# Side-chain swaps in an antibody against a single-stranded DNA-binding protein

An arginine on a short helix sits at the heart of our site, with a hydrophobic strand on one side and an acidic loop nearby. The target is a single-stranded DNA-binding protein from leotiomyceta, and the binder is an antibody Fv. Every structure and every effect on binding here is a computational call, not a measurement.

Target: MTTMMRPMFRRAFSTTPRPNLARMQVIGRLGAEPELVATSTGKELVRYVVASSYGPSDDRKTSWFRVASFAEGGARDFLLSLQKGTLIHLDADARMSSYDDAEGQKKSNLSLVQRSIEILARPKGASAESEDAVPEKAGASA

Starting binder: VH: QVQLVQSGAEVKKPGASVKVSCKAFGYTFTKKIIHWVRQAPGQGLEWVGWIFPKNGIANYAQKFQGRVTMTRDTSISTAYMELSRLRSDDTAVYYCARPTRGSFGLGIWGQGTMVTVSS VL: DIQMTQSPSSVSASVGDRVTIACRASESIDNYLNWYQQRPGKAPQLLIYAASNLASGVPSRFSGSGSGTDFTLTINSLQPEDFATYYCQQYYYDPYTFGGGTKLEIK

Co-folded model of the target and the binder:
């Protein structure tokens, strides 16, 4: 029997309604295991990449979405437990930023800040018994 | 088999430092946060902090901030906790532990390392 | 920090008894609560996670319940090997915090 694992995210960057909205939903697979990192100010976060494929079966394309999560406690530990290839549903705030490359050309970068994440499927070949393979929720019950 | 094996007991004088090791077996060391928990004789459990072995990021309980340092050596799958400026009330068994799958609880514990601080 | 208050601090009971141990969090922790068993001279062992889920290999006489701030560990039909100290622990926010423990003595 499998229970759905759901990380807990209490808030985005503001507790008040925003006058503007840039939001993105992605269904895709983790491109690598999530990684705990520190910002330049020393604040911790978890980063991961979601691969979302599209196109005909003989010409598949893949989009890669970089995601930051500010989850703490059990929700952070849940993210750090995820494996490459896990199929997830992501709901995120979307940001576009500009920078100049080494040649002075303007470039754009899309980044996502996680609002919620949901596991849809484990990677193929993942064993339920290898490390207590009980289906996961952040703070969940069966 | 997944296990954590800790270094042996230590006897230290007040003001000294101690460094306890925790060697991981049976899983990919860099994939799991390692927690440190201590227990003074006859007392309860007290969380000291954690380290993420992949990149060495650590978080410490406020009580230990400035006196504890957590490090690791990924080449030998070993985590370390160093506690400086030892006091008699640092006498405790120090455990390393890691979460089980899904990060719901600390399911894998080292055997503990007794650190005795006495003059 | 989230304080965890356990009661009672100790209990003496006979084999076959039902024992109930309470744990209260100083603020809501949803169901982010673990129970550990610690036998004398041994490391703690995970007993229950997420308030109510038995860890692998734990006998069915153990059960956990509760959410929010009030949690309970119940041992049905106490066995001699259940002589131990029991700790609750929240993992909702850092720092993780433990209850003060409940020592179970078998008569």
């Amino acid at each position: 029997m499998t229970t759905m694992m759901r990380p807990m995210f209490r808030r985005a960057f503001s507790t008040t309604p925003r006058p503007n909205l840039a939001r993105m939903q992605v269904i895709g697979r983790l491109g690598a295991e999530p990684e705990l990192v520190a910002t330049s100010t020393g604040k911790e976060l978890v980063r991961y990449v979601v691969a979302s494929s599209y196109g005909p079966s003989d010409d598949r394309k893949t989009s890669w979405f970089r995601v930051a999560s500010f989850a703490e406690g059990g929700a952070r530990d849940f993210l750090l437990s995820l494996q490459k290839g896990t199929l997830i549903h992501l709901d995120a705030d979307a940001r576009m930023s500009s920078y100049d490359d080494a040649e002075g050309q303007k470039k754009s970068n899309l980044s996502l800040v996680q609002r919620s994440i949901e596991i849809l499927a484990r990677p193929k070949g993942a064993s339920a018994e290898s490390e207590d393979a009980v289906p996961e929720k952040a703070g969940a019950s069966a | 088999q997944v296990q954590l094996v800790q270094s042996g007991a230590e006897v230290k004088k007040p003001g000294a430092s101690v460094k306890v090791s925790c060697k991981a077996f049976g899983y990919t060391f860099t994939k799991k946060i390692i927690h440190w928990v201590r227990q003074a004789p006859g007392q309860g459990l007290e969380w000291v902090g954690w380290i993420f072995p992949k990149n060495g990021i650590a978080n410490y309980a406020q009580k230990f901030q400035g006196r504890v340092t957590m490090t690791r050596d990924t080449s030998i799958s070993t985590a370390y906790m160093e506690l400086s400026r030892l006091r008699s009330d640092d006498t405790a068994v120090y455990y390393c532990a890691r979460p089980t799958r899904g990060s719901f609880g600390l399911g894998i514990w080292g055997q503990g390392t007794m650190v005795t601080v006495s003059s | 920090d989230i304080q965890m208050t356990q009661s009672p601090s100790s209990v003496s009971a006979s084999v076959g008894d039902r024992v109930t141990i309470a744990c209260r969090a100083s603020e809501s922790i949803d169901n982010y609560l673990n129970w550990y068993q610690q036998r004398p001279g041994k490391a703690p062992q995970l007993l229950i996670y997420a308030a109510s889920n038995l860890a692998s290999g734990v006998p069915s006489r153990f059960s956990g319940s509760g959410s929010g701030t009030d949690f309970t560990l119940t041992i049905n039909s106490l066995q001699p090997e259940d002589f131990a100290t029991y700790y609750c622990q929240q993992y909702y926010y850092d720092p993780y915090t433990f209850g003060g423990g409940t020592k179970l003595e078998i008569k």

Numbering runs sequentially along each chain. Binder residues carry VH or VL, and all others belong to the target.

At the start, target Arg76 lies against VH Ile33 and VH Trp50 and forms a salt bridge with VL Asp94. CDR-H2 covers the strand around Leu36, while CDR-H3 reaches the acidic loop at Glu131 and Asp132. Each variant is made from the best design so far, the parent, and compared with it.

## VH I57F

Is VH I57F favourable or unfavourable for binding? Strongly unfavourable, by prediction. In the parent, VH Ile57 of CDR-H2 rests against target Leu36, Val37, Ala38 and Glu44. With phenylalanine, the binder cannot be placed reliably. Both side chains are hydrophobic, so the rigid ring is probably the wrong shape for this spot. Isoleucine stays.

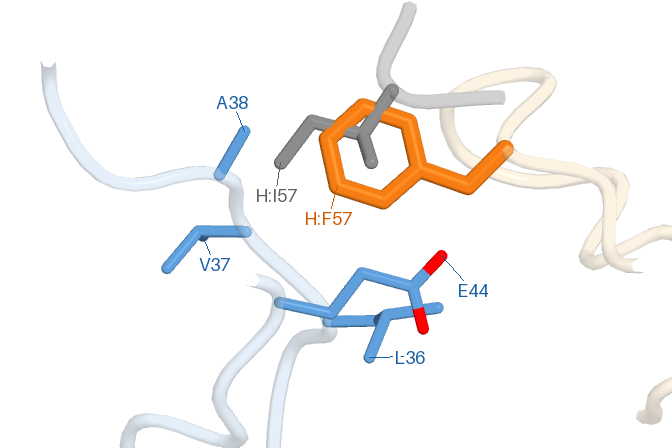
VH I57F, with the old side chain in gray, the new one in orange, and target Leu36, Val37, Ala38 and Glu44 in blue. Each close-up shows one of several predicted models, with close polar atoms joined by dashes; some don't hold up in repeat predictions, and the text doesn't count them.

## VH I33F

In what direction, if any, does VH I33F move binding? Upward, in the prediction. VH Ile33 of CDR-H1 touches target Arg76 and Leu80; phenylalanine keeps both and adds Leu36 and Asp77, apparently filling the space between helix and strand. As the pose shifts, VH Phe104 meets Asp77 and VL Tyr96 hydrogen-bonds to the Gly73 backbone. This variant becomes the parent.

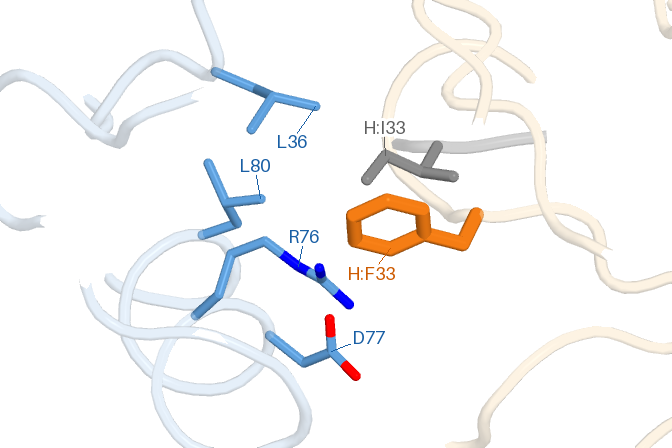
VH I33F with target Leu36, Arg76, Asp77 and Leu80.

## VH P53A

After VH P53A, how does the binder compare with its parent? It is predicted to bind comparably. The pose moves, but neither proline nor alanine at this CDR-H2 position holds a contact with the target. The loop seems to manage without proline's rigidity, and the parent is kept.

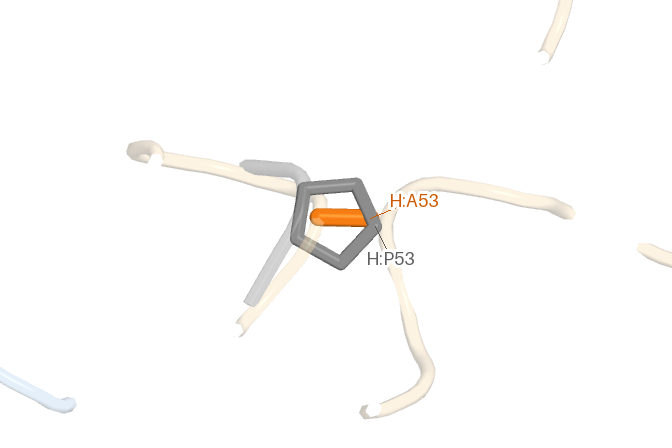
VH P53A, with no target residue near enough to draw.

## VH I57R

Does the VH I57R variant bind more tightly than the parent? No, it is expected to bind far less tightly. The parent's isoleucine lies on target Leu36 and Val37, whereas arginine leaves no dependable model of the complex. Since a ring and a long charged chain both fare badly, this strand probably needs a compact hydrophobic partner. The swap is dropped.

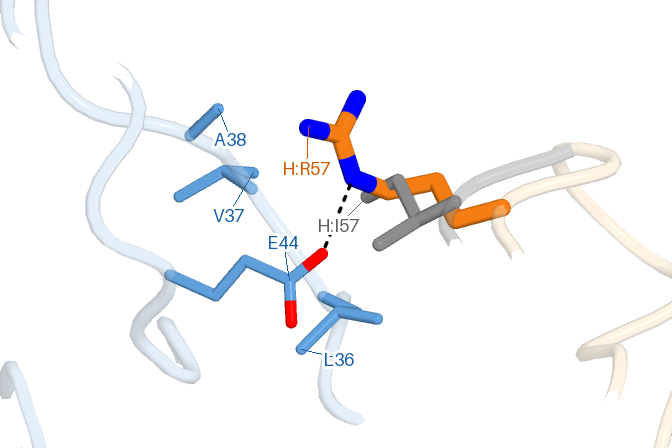
VH I57R with target Leu36, Val37, Ala38 and Glu44.

## VH R98H

Say we put VH R98H into the binder: gain, loss or no real change? A large predicted loss, so arginine stays. In the parent, VH Arg98 of CDR-H3 only grazes target Asp132; histidine has no lasting contact, and the pose shifts. So faint a contact hardly explains the result. Arginine may support the shape of CDR-H3, or its charge may suit the acidic loop.

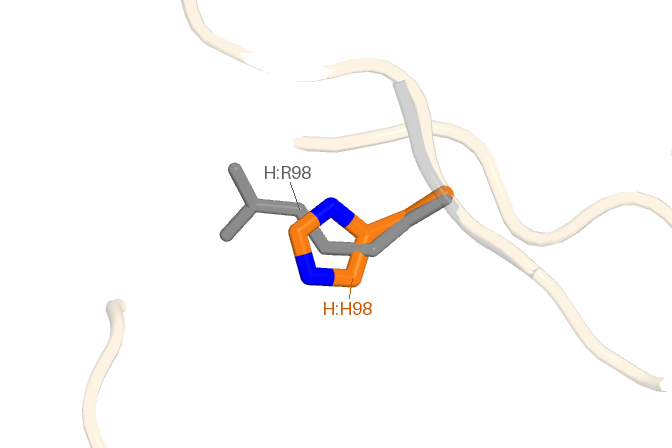
VH R98H, with the old binder laid onto the new pose and no target residue near enough to draw.

## VL Y32W

Does VL Y32W help or hinder binding? Neither; the prediction looks neutral. Tyrosine in CDR-L1 sits against target Gly74, and the larger tryptophan also covers Ala75. In the shifted pose, VH Phe104 reaches Gly74, and VL Tyr91 touches Gly73 and hydrogen-bonds to Asp77, while VL Tyr96 loses its own bond to Asp77. More contact need not mean a better design, and the parent stands.

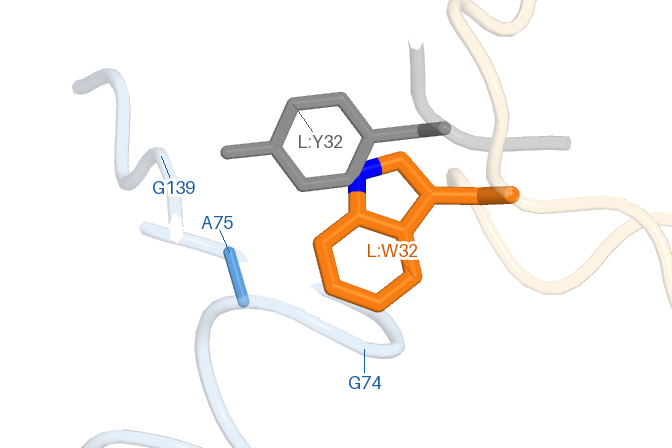
VL Y32W with target Gly74, Ala75 and Gly139.

## VH R101N

Which way, if at all, does VH R101N move binding? Computed binding stays put. VH Arg101 of CDR-H3 lies against target Glu129 and Ala133 and hydrogen-bonds to the Glu129 backbone. In a shifted pose, asparagine touches Glu129 and Asp132 and hydrogen-bonds to Asp132 and the Ser130 backbone. One polar arrangement seems to stand in for another, and the swap is not kept.

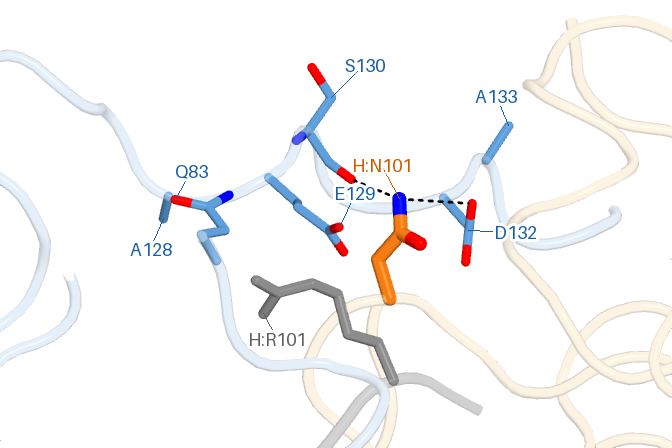
VH R101N with target residues including Glu129, Ser130, Asp132 and Ala133.

## VH N55T

How does the binder carrying VH N55T compare with the parent? It is predicted to bind far worse. VH Asn55 of CDR-H2 hydrogen-bonds to the backbone of target Leu36, and with threonine no convincing pose emerges. Threonine is polar too, but shorter and branched, so it plausibly cannot reach that backbone or preserve the loop's turn. Asparagine stays.

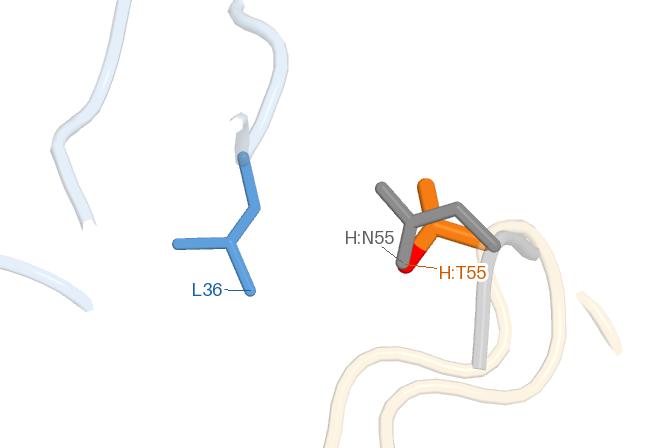
VH N55T with target Leu36, the variant laid onto the parent's pose.

## VH F104W

Suppose we make VH F104W: does binding gain, lose or hold? It loses heavily, by computation. VH Phe104 of CDR-H3 leans on target Asp77 and Phe78 in the helix. With tryptophan, the binder's placement becomes uncertain, which suggests that the double ring is too bulky here. Phenylalanine remains.

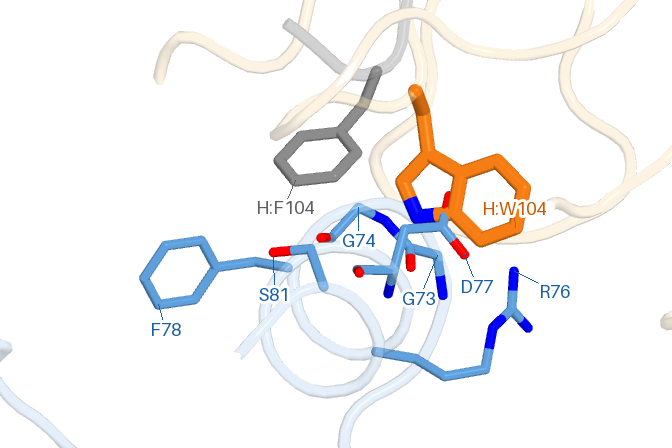
VH F104W laid onto the parent's pose, with target residues including Asp77, Phe78 and Ser81.

## VL S56Y

Is VL S56Y favourable or unfavourable? Neither, as modelled. Serine in CDR-L2 just brushes target Lys137 and Ala138, while tyrosine settles against Asp132 and Ala133. The pose shifts, and VH Lys32 gains a salt bridge to Glu131. Perhaps this target loop is too mobile for the added contacts to matter much. We keep the parent.

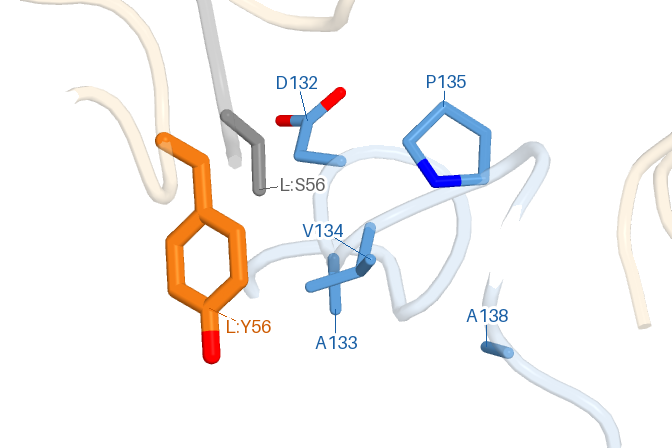
VL S56Y with target Asp132, Ala133, Val134, Pro135 and Ala138.

## VH F52W

Where, if anywhere, does VH F52W take binding? Upward, by prediction. VH Phe52 of CDR-H2 touches target Leu36; with a shift in pose, tryptophan touches both Leu36 and Leu80. Its broader ring likely buries more of the hydrophobic patch formed by strand and helix. This variant is the new parent.

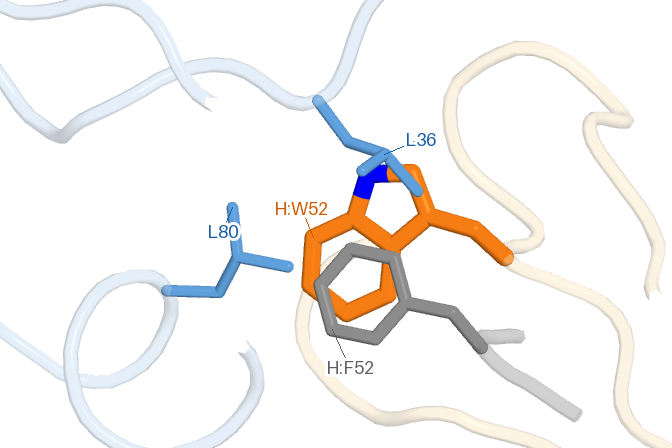
VH F52W with target Leu36 and Leu80.

## VL Y93R

Does the VL Y93R variant bind more tightly than the parent? Yes, it is predicted to, and it becomes the parent. Tyrosine in CDR-L3 only skims target Glu72 and Gly73, whereas arginine lies against Glu72. Opposite charges may help, although no salt bridge appears between them.

The pose also shifts. VH Phe104 reaches Ser81, and VL Asp94 gains a backbone hydrogen bond to Glu72 while approaching its like charge. VL Tyr96 gives up hydrogen bonds to Asp77 and the backbones of Gly73 and Gly74.

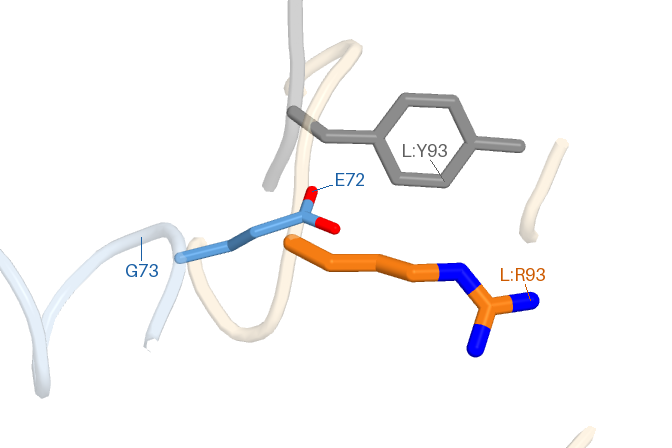
VL Y93R with target Glu72 and Gly73.

## VL L54N

Following VL L54N, how does binding compare with the parent's? It is computed to be much the same. Neither leucine nor asparagine at this CDR-L2 position keeps in touch with the target, which fits an indifference to polarity. The parent carries on.

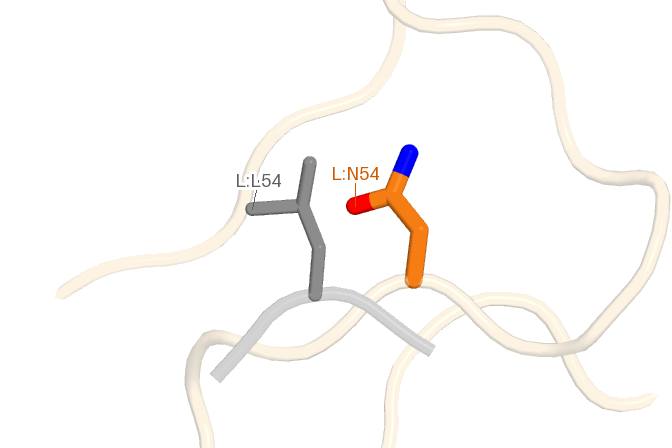
VL L54N, with no target residue near enough to draw.

## VL Y96T

Does VL Y96T tighten the binder's hold? No, the modelled hold is about as tight as before. Tyrosine in CDR-L3 touches target Gly73, and the smaller threonine has no persistent contact. As the pose moves, VH Arg101 gains a salt bridge to Glu129 and VL Arg93 leaves Glu72. These changes may offset each other, and tyrosine is retained.

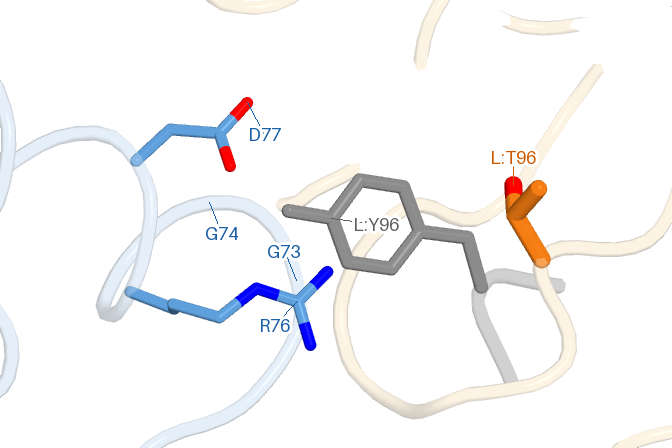
VL Y96T with target Gly73, Gly74, Arg76 and Asp77.

## VH R101K

Say we introduce VH R101K: gain, loss or no real change? No real change is predicted. Arginine now rests on target Asp132, and lysine rests on Glu129 instead. Together with the asparagine variant, this suggests that the position accepts various polar side chains, charged or not. Arginine stays.

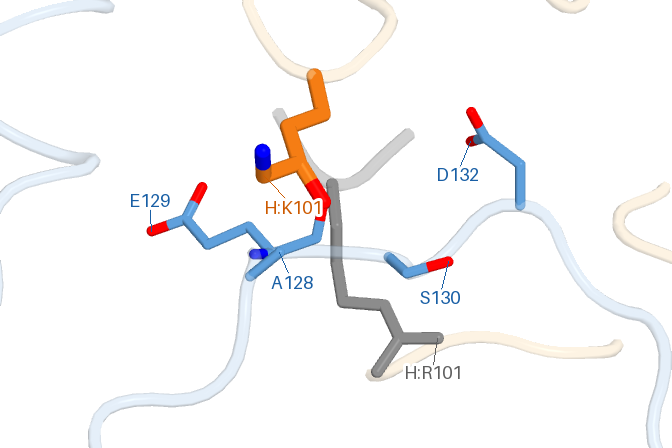
VH R101K with target Ala128, Glu129, Ser130 and Asp132.

## VH I33F, VH F52W and VL Y93R together

The best design carries these three swaps. It is predicted to bind far better than the starting binder, and its interface is modelled with confidence.

Final binder: VH: QVQLVQSGAEVKKPGASVKVSCKAFGYTFTKKFIHWVRQAPGQGLEWVGWIWPKNGIANYAQKFQGRVTMTRDTSISTAYMELSRLRSDDTAVYYCARPTRGSFGLGIWGQGTMVTVSS VL: DIQMTQSPSSVSASVGDRVTIACRASESIDNYLNWYQQRPGKAPQLLIYAASNLASGVPSRFSGSGSGTDFTLTINSLQPEDFATYYCQQYYRDPYTFGGGTKLEIK

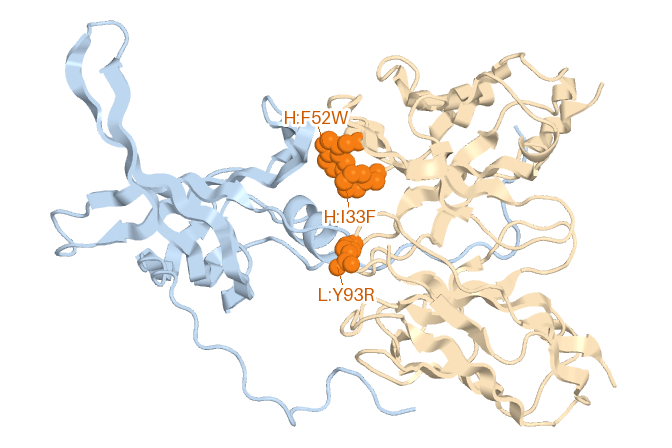
The whole final complex, with the target in pale blue, the binder in pale orange and the side chains that differ from the start as orange spheres.

So what does this target want? The predictions favour broad aromatic cover over Leu36, Arg76 and Leu80, supplied by VH Phe33, VH Trp50 and VH Trp52. Along the strand, they favour compact, hydrophobic VH Ile57 and the hydrogen bond from VH Asn55 to the Leu36 backbone. On the helix, they favour a ring the size of VH Phe104.

Around that core, the preferred design sets VH Arg98 against Asp132 and VL Arg93 beside Glu72. It also keeps the salt bridges from VL Asp94 to Arg76 and from VH Lys31 to Glu33, though these residues, like VH Trp50, go untested.

The predictions argue against phenylalanine or arginine at VH 57, threonine at VH 55, histidine at VH 98 and tryptophan at VH 104, and they give little reward for extra contacts with the acidic loop. Larger rings are favoured where they span Leu36 and Leu80, joining the target's strand and helix under one side chain.